The target was a TolB N-terminal domain-containing protein from the Bacteroidota/Chlorobiota group.

Target sequence: MIRRLLPLLLTTFVTVGALAQTRVAILPFRNMDGHISRNPWTTQLSDSLTKAVLAIEPAQTKFMVIPADSVEMAISELNLDPTNPQYESDIWKAVSTLGAAKVVQGNFFLQGDRVLLNVYVYDIATKMADPVNQAKNIYKSPTTYLEAIRPMAKKIHPALMQ

Starting minibinder sequence: NSSSDDEEISEEELIEHLQNLLDSLQEYLQMAVAQAKSPEERKEGIDFVVARHLKAFIRVAKKSDNKRLLGIAADEFIAIVKMFRQ

This is the structural model for those sequences.
Amino acid sequence: MIRRLLPLLLTTFVTVGALAQTRVAILPFRNMDGHISRNPWTTQLSDSLTKAVLAIEPAQTKFMVIPADSVEMAISELNLDPTNPQYESDIWKAVSTLGAAKVVQGNFFLQGDRVLLNVYVYDIATKMADPVNQAKNIYKSPTTYLEAIRPMAKKIHPALMQ
Amino acid sequence: NSSSDDEEISEEELIEHLQNLLDSLQEYLQMAVAQAKSPEERKEGIDFVVARHLKAFIRVAKKSDNKRLLGIAADEFIAIVKMFRQ
Repeated sequence: MIRRLLPLLLTTFVTVGALAQTRVAILPFRNMDGHISRNPWTTQLSDSLTKAVLAIEPAQTKFMVIPADSVEMAISELNLDPTNPQYESDIWKAVSTLGAAKVVQGNFFLQGDRVLLNVYVYDIATKMADPVNQAKNIYKSPTTYLEAIRPMAKKIHPALMQ
Repeated sequence: NSSSDDEEISEEELIEHLQNLLDSLQEYLQMAVAQAKSPEERKEGIDFVVARHLKAFIRVAKKSDNKRLLGIAADEFIAIVKMFRQ
């Protein structure tokens, strides 16, 4: 009778390894210009970044990326305007409902014929960005902005492995 | 870990990582001070930010033998922390 608790504890230990995968929410990139014509870039960039980080060795046994449709549904009611002072608080709450432990947030600015891109990895528990594993000040053009994805993926991947 | 070719980072990458770290340290220390509602919260917030950034610094330092750049960054790290602990 009293030994039934010990077998349950041992069974729990065996399954812990299978549940160790870090859940990562990759958000649509923020359009910091506010120009509606470039809103399609927000998901093009985040979808491409997702593919790139999942392709990097070693295999993705340490993390999984929450499906983009789930992320978009969770944030669908939020004010995503770049001037919204509640953006981070609202976003953290929304993706926490998906069990996210880390959040990848990129942004872009179009300044003349230059595109400036940045990407950060936030830890939900601390609400702090990884202070090293980030990509800042990547310059591209309106026709080459997707070329930022490979260097971004390389720079942030170590943060996802932690 | 990846193959043996990925253990060391270039001087350019090291400078980028150290600059990212020092910028982040200053930004989060400013936020910790601004959000604190008491002297106790201020100290706890500062200590938390410093501890996290020190761990990140150690990880960067393990990937490089460039003692000169690491020494310069360590001195700057300490200087920034002293400004907020006054």

All structures were computed models of the binder with its target, and all binding outcomes were predictions from those models rather than measurements.

The first design carried F48E, in the binder's second helix, and its predicted hold on the target loosened greatly. F48 had rested against the target's T126 and M128, whereas the variant could not be placed on the target with confidence. Glutamate offers less nonpolar surface than phenylalanine, and its charge is costly to shield from water. The starting design probably relied on the ring to cover this patch, and it remained the current lead.

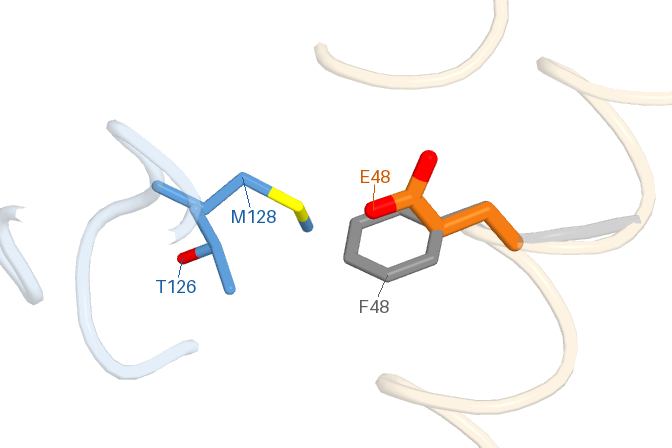
F48E overlaid on the earlier design's pose near the target's T126 and M128, with the old side chain in gray, the new one in orange and target residues in blue. These views use one predicted model apiece and draw its polar contacts as dashes; the discussion ignores those that don't recur across predictions.

The L21F variant, altered in the first helix, showed greatly reduced binding in the prediction. L21 had touched the target's V132, and its backbone had formed a hydrogen bond with that of the target's P131. With phenylalanine, no reliable arrangement of the complex emerged. Both side chains are hydrophobic, so shape was the likelier problem: where two backbones approach so closely, a rigid ring may not fit the space occupied by leucine. The mutation was dropped.

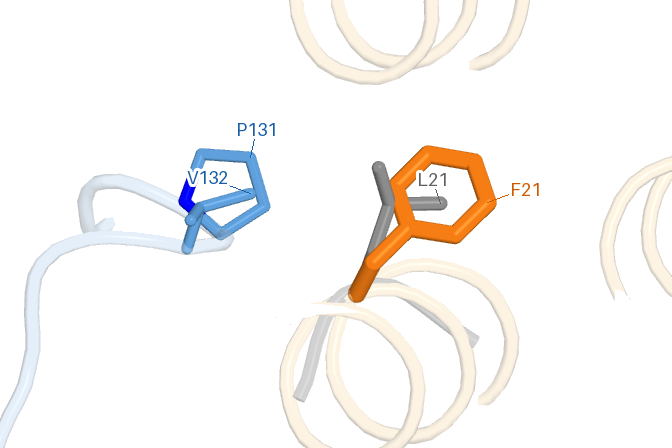
L21F overlaid on the earlier design's pose, with the target's P131 and V132.

Following D23E and R52Y, the target was predicted to be bound far better than by the current lead. In the first helix, E23 kept the salt bridge that D23 had made with the target's K136. The visible change was in the second helix, where R52 had touched only the target's M128. Y52 lay against T126, M128 and P131 and formed hydrogen bonds to the backbone of M128 and A129. Tyrosine suits such a surface because its ring can cover nonpolar groups while its hydroxyl engages exposed backbone. This made R52Y the likelier source of the gain, although the design did not separate the two mutations. Both were carried forward in the new lead.

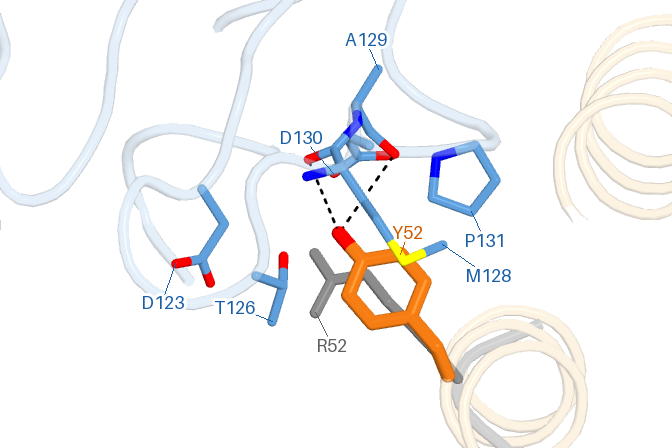
R52Y, with the target's D123, T126 and M128 through P131.

For Y52V with V60M, both in the second helix, the computed verdict was far worse binding. V52 reached only the target's M128, giving up the other nonpolar contacts and the hydrogen bonds of tyrosine. M60 still touched the target's V132, as V60 had, but the binder's A56 lost contact with the target's P131. The short valine at position 52 offered a ready explanation, though the longer methionine might also have shifted the helix. Neither mutation was kept.

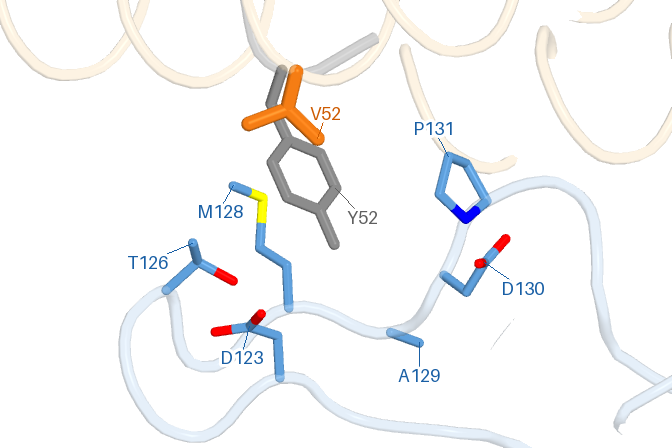
Y52V, with the target's D123, T126 and M128 through P131.

When E16I and V60H were assessed together, the variant was expected to bind far less strongly than the current lead. E16, in the first helix, had formed a salt bridge with the target's K155, and V60 had met the target's V132. The model gave no dependable placement for the variant. Isoleucine cannot pair with a lysine's charge, and histidine is a larger, more polar neighbor for a valine, so either change could have been responsible. The lead stayed as it was.

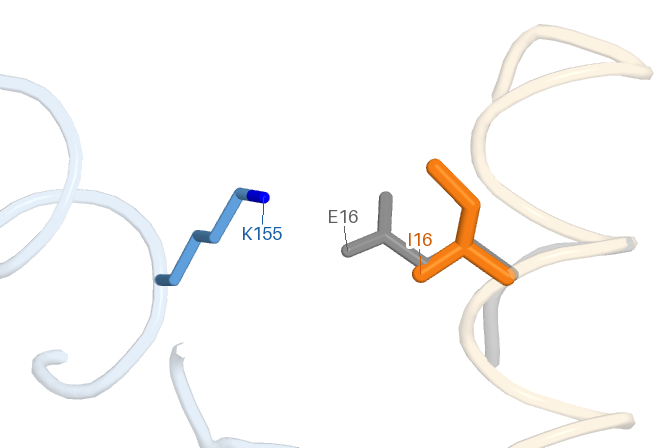
E16I overlaid on the earlier design's pose, with the target's K155.

According to the model, E16Q with V60N probably impaired recognition of the target severely. Again the binder's position was uncertain. Glutamine preserves the approximate shape of glutamate but lacks the charge that complemented the target's K155, while asparagine brings a polar amide to the nonpolar V132. Keeping the size of residue 16 was therefore not enough in this pairing, although the loss could equally have arisen at position 60. Both mutations were discarded.

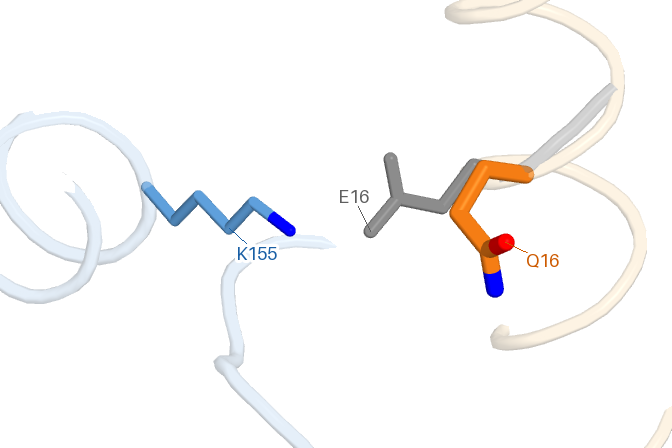
E16Q overlaid on the earlier design's pose, with the target's K155.

With H17Y and F48K present, the binder's predicted hold on the target stayed about the same. Y17, in the first helix, touched the target's V132 as histidine had. K48 still lay against the target's T126 and M128, presumably through the hydrocarbon part of its side chain. Elsewhere, the binder's Y52 gained contact with D123 and A129 but lost contact with P131 and its hydrogen bond to A129, and the binder's N20 lost its hydrogen bond to the V132 backbone. These exchanges appeared to bring no net benefit, and the current lead was retained.

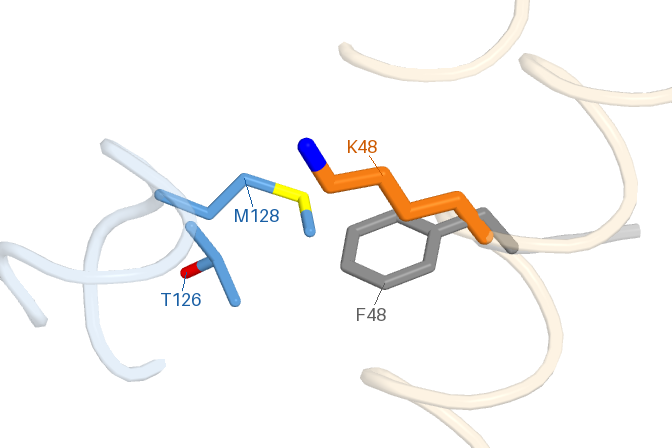
F48K, with the target's T126 and M128.

The F48E variant, now built on the lead containing E23 and Y52, showed essentially unchanged binding in the prediction. E48 touched the target's M128 but no longer T126. The binder's Y52 again picked up D123 and A129 while losing its hydrogen bond to A129, and N20 lost its contacts with V132 and Q134. The same mutation had been very damaging in the starting design. A plausible inference was that Y52, which covered the same patch, had made the ring at position 48 dispensable: the cost of a mutation can depend on its neighbors. F48 nevertheless stayed in the lead.

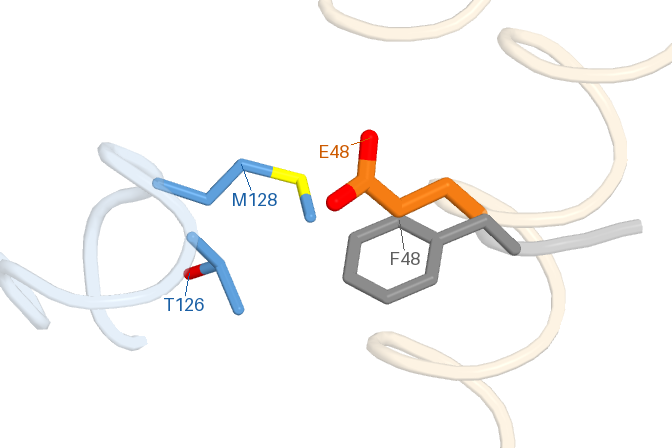
F48E, with the target's T126 and M128.

After N20Y and S24N, the target was predicted to be bound far worse than by the current lead. These positions lie one turn apart on the first helix. N20 had formed a hydrogen bond to the backbone of the target's V132 and touched Q134, while S24 had sat against P131. The variant had no well-defined position on the target. Both replacements were larger and may have crowded this closely approached loop, and tyrosine could hardly reproduce the short reach of the asparagine amide. Their separate effects were unresolved, and neither was kept.

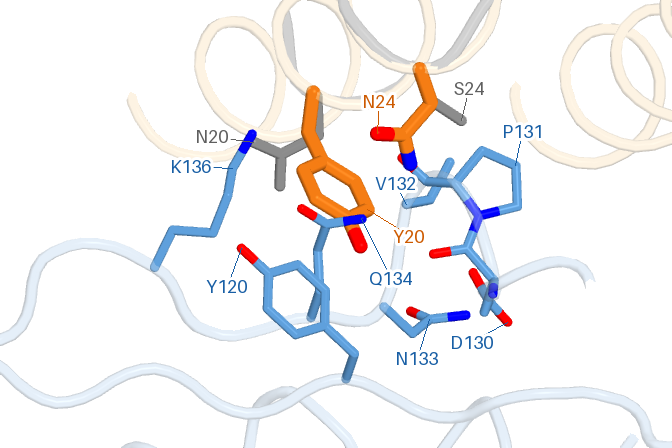
N20Y and S24N overlaid on the earlier design's pose, with the target's Y120, D130 through Q134, and K136.

For Y52V alone, the prediction was far worse binding. The model could no longer settle on how the binder met the target. Valine has neither the reach to span the target's T126, M128 and P131 nor a hydroxyl to bond with the backbone of M128 and A129. This design isolated position 52, showing that valine there was enough to cause a large predicted loss without V60M. The lead kept its tyrosine.

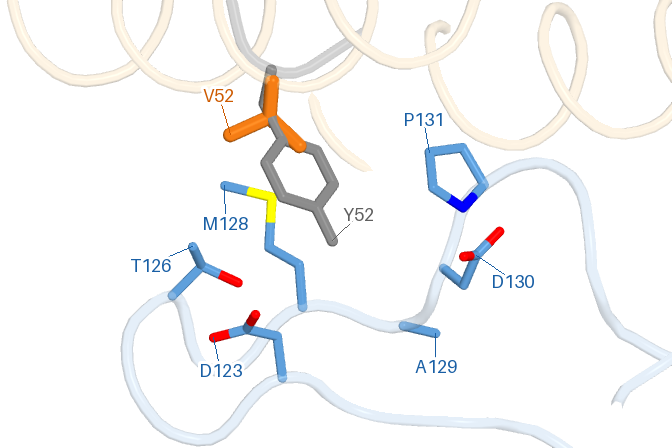
Y52V, with the target's D123, T126 and M128 through P131.

Assessed next was E16I with Y52H, a variant computed to bind far less strongly than the current lead. I16 made no persistent contact with the target, so the salt bridge to K155 was gone. H52 still touched the target's M128 and bonded to the A129 backbone, but it lost T126, P131 and the hydrogen bond to M128. The binder's N20 also disengaged from V132 and Q134. The smaller ring seemed to do only part of tyrosine's work, but with contacts lost on both helices, neither mutation could take the whole blame. Both were dropped.

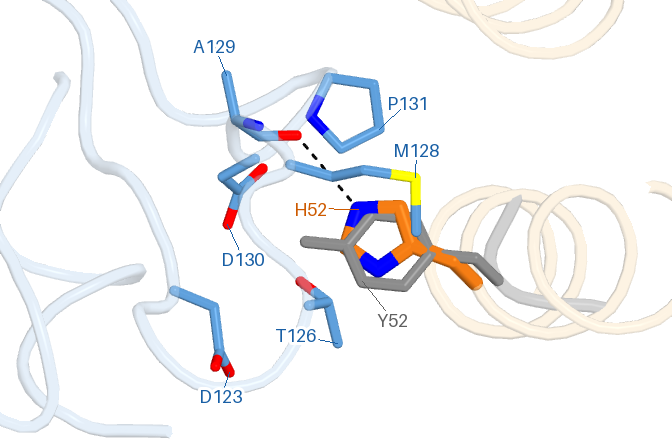
Y52H, with the target's D123, T126 and M128 through P131.

In the model, R85L probably left recognition of the target intact. This position lies in the binder's third helix, and neither arginine nor leucine made lasting contact with the target. Exchanging a charged side chain for a hydrophobic one apparently mattered little away from the interface, and the mutation was not adopted.

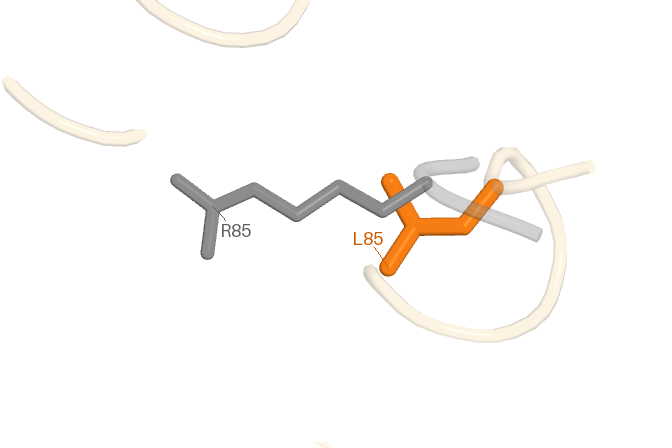
R85L, with no target residue close enough to be drawn.

With L21A and Y52F in place, the binder's hold on the target was predicted to loosen greatly. No trustworthy binding geometry was found. Alanine removed most of the side chain that had met the target's V132, and phenylalanine kept the ring at position 52 but lacked the hydroxyl for bonding to the target's backbone. Either loss might have sufficed, so the design did not establish the value of the hydroxyl alone. Taken with L21F, the result was consistent with a need for an intermediate size at position 21. The lead was unchanged.

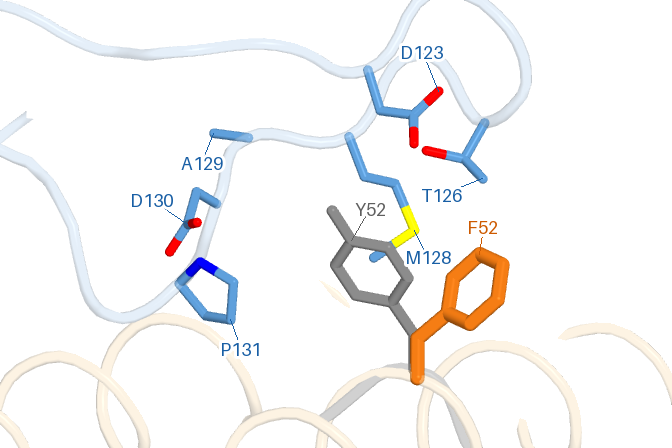
Y52F overlaid on the earlier design's pose, with the target's D123, T126 and M128 through P131.

The H17K variant showed improved predicted binding to the target. K17 preserved the contact with the target's V132 and added a hydrogen bond to N133. Nearby on the first helix, E16 now lay against the target's K155 as well as pairing with its charge, and N20 gained close contact with V132. Lysine's flexible hydrocarbon chain can run along a nonpolar residue and deliver its amino group to a polar partner beyond. That probably explained the gain, since histidine and tyrosine had both touched V132 without bonding to N133. H17K was carried forward in the new lead.

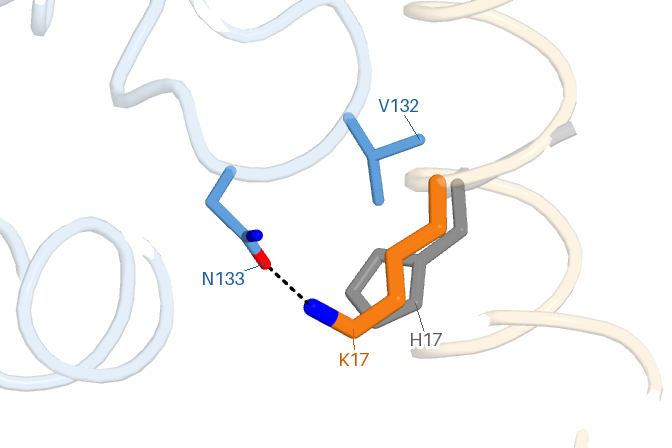
H17K, with the target's V132 and N133.

Following E16L and E23M, the target was expected to be bound far worse than by the current lead. The two glutamates of the first helix had formed salt bridges with the target's K155 and K136, respectively. Hydrophobic replacements could sustain neither, and the modeled complex became unreliable. Loss of charge complementarity was the likely cause, although the share of each position was unknown. Neither mutation was retained.

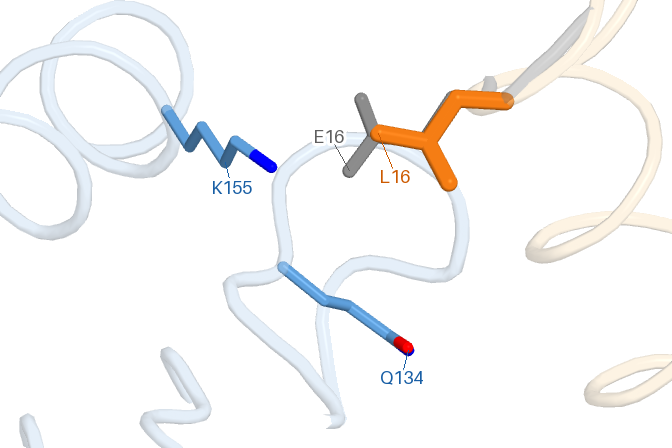
E16L overlaid on the earlier design's pose, with the target's Q134 and K155.

The best design overall combined H17K, D23E and R52Y. Its interface was modeled with confidence, and it was predicted to bind far better than the starting design.

Final sequence: NSSSDDEEISEEELIEKLQNLLESLQEYLQMAVAQAKSPEERKEGIDFVVAYHLKAFIRVAKKSDNKRLLGIAADEFIAIVKMFRQ

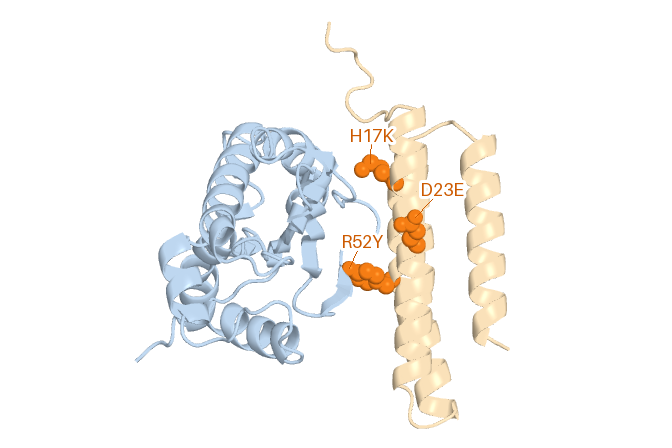
The whole final complex, with the target in pale blue, the binder in pale orange and the side chains that differ from the start as orange spheres.

The predictions favored a binder that covered the target's T126, M128, P131 and V132 with nonpolar surface while forming hydrogen bonds to the exposed backbone among them. Tyrosine at binder position 52 did both, and every design that replaced it fared far worse, although only valine was tested alone. With Y52 and E23 present, position 48 tolerated charged residues. Along the target's P131–N133 loop, the models favored leucine at binder position 21 and a lysine at 17 able to reach N133. The binder's Y28, H53 and A56 also contributed contacts but were never varied.

Evidence from paired mutations further favored keeping the compact N20 and S24, the small nonpolar V60, and acidic residues at binder positions 16 and 23 opposite the target's K155 and K136. The changes to avoid, on these predictions, were shrinking residue 52, crowding the loop with larger side chains at 20, 21 or 24, and removing the negative charges that faced the target's lysines.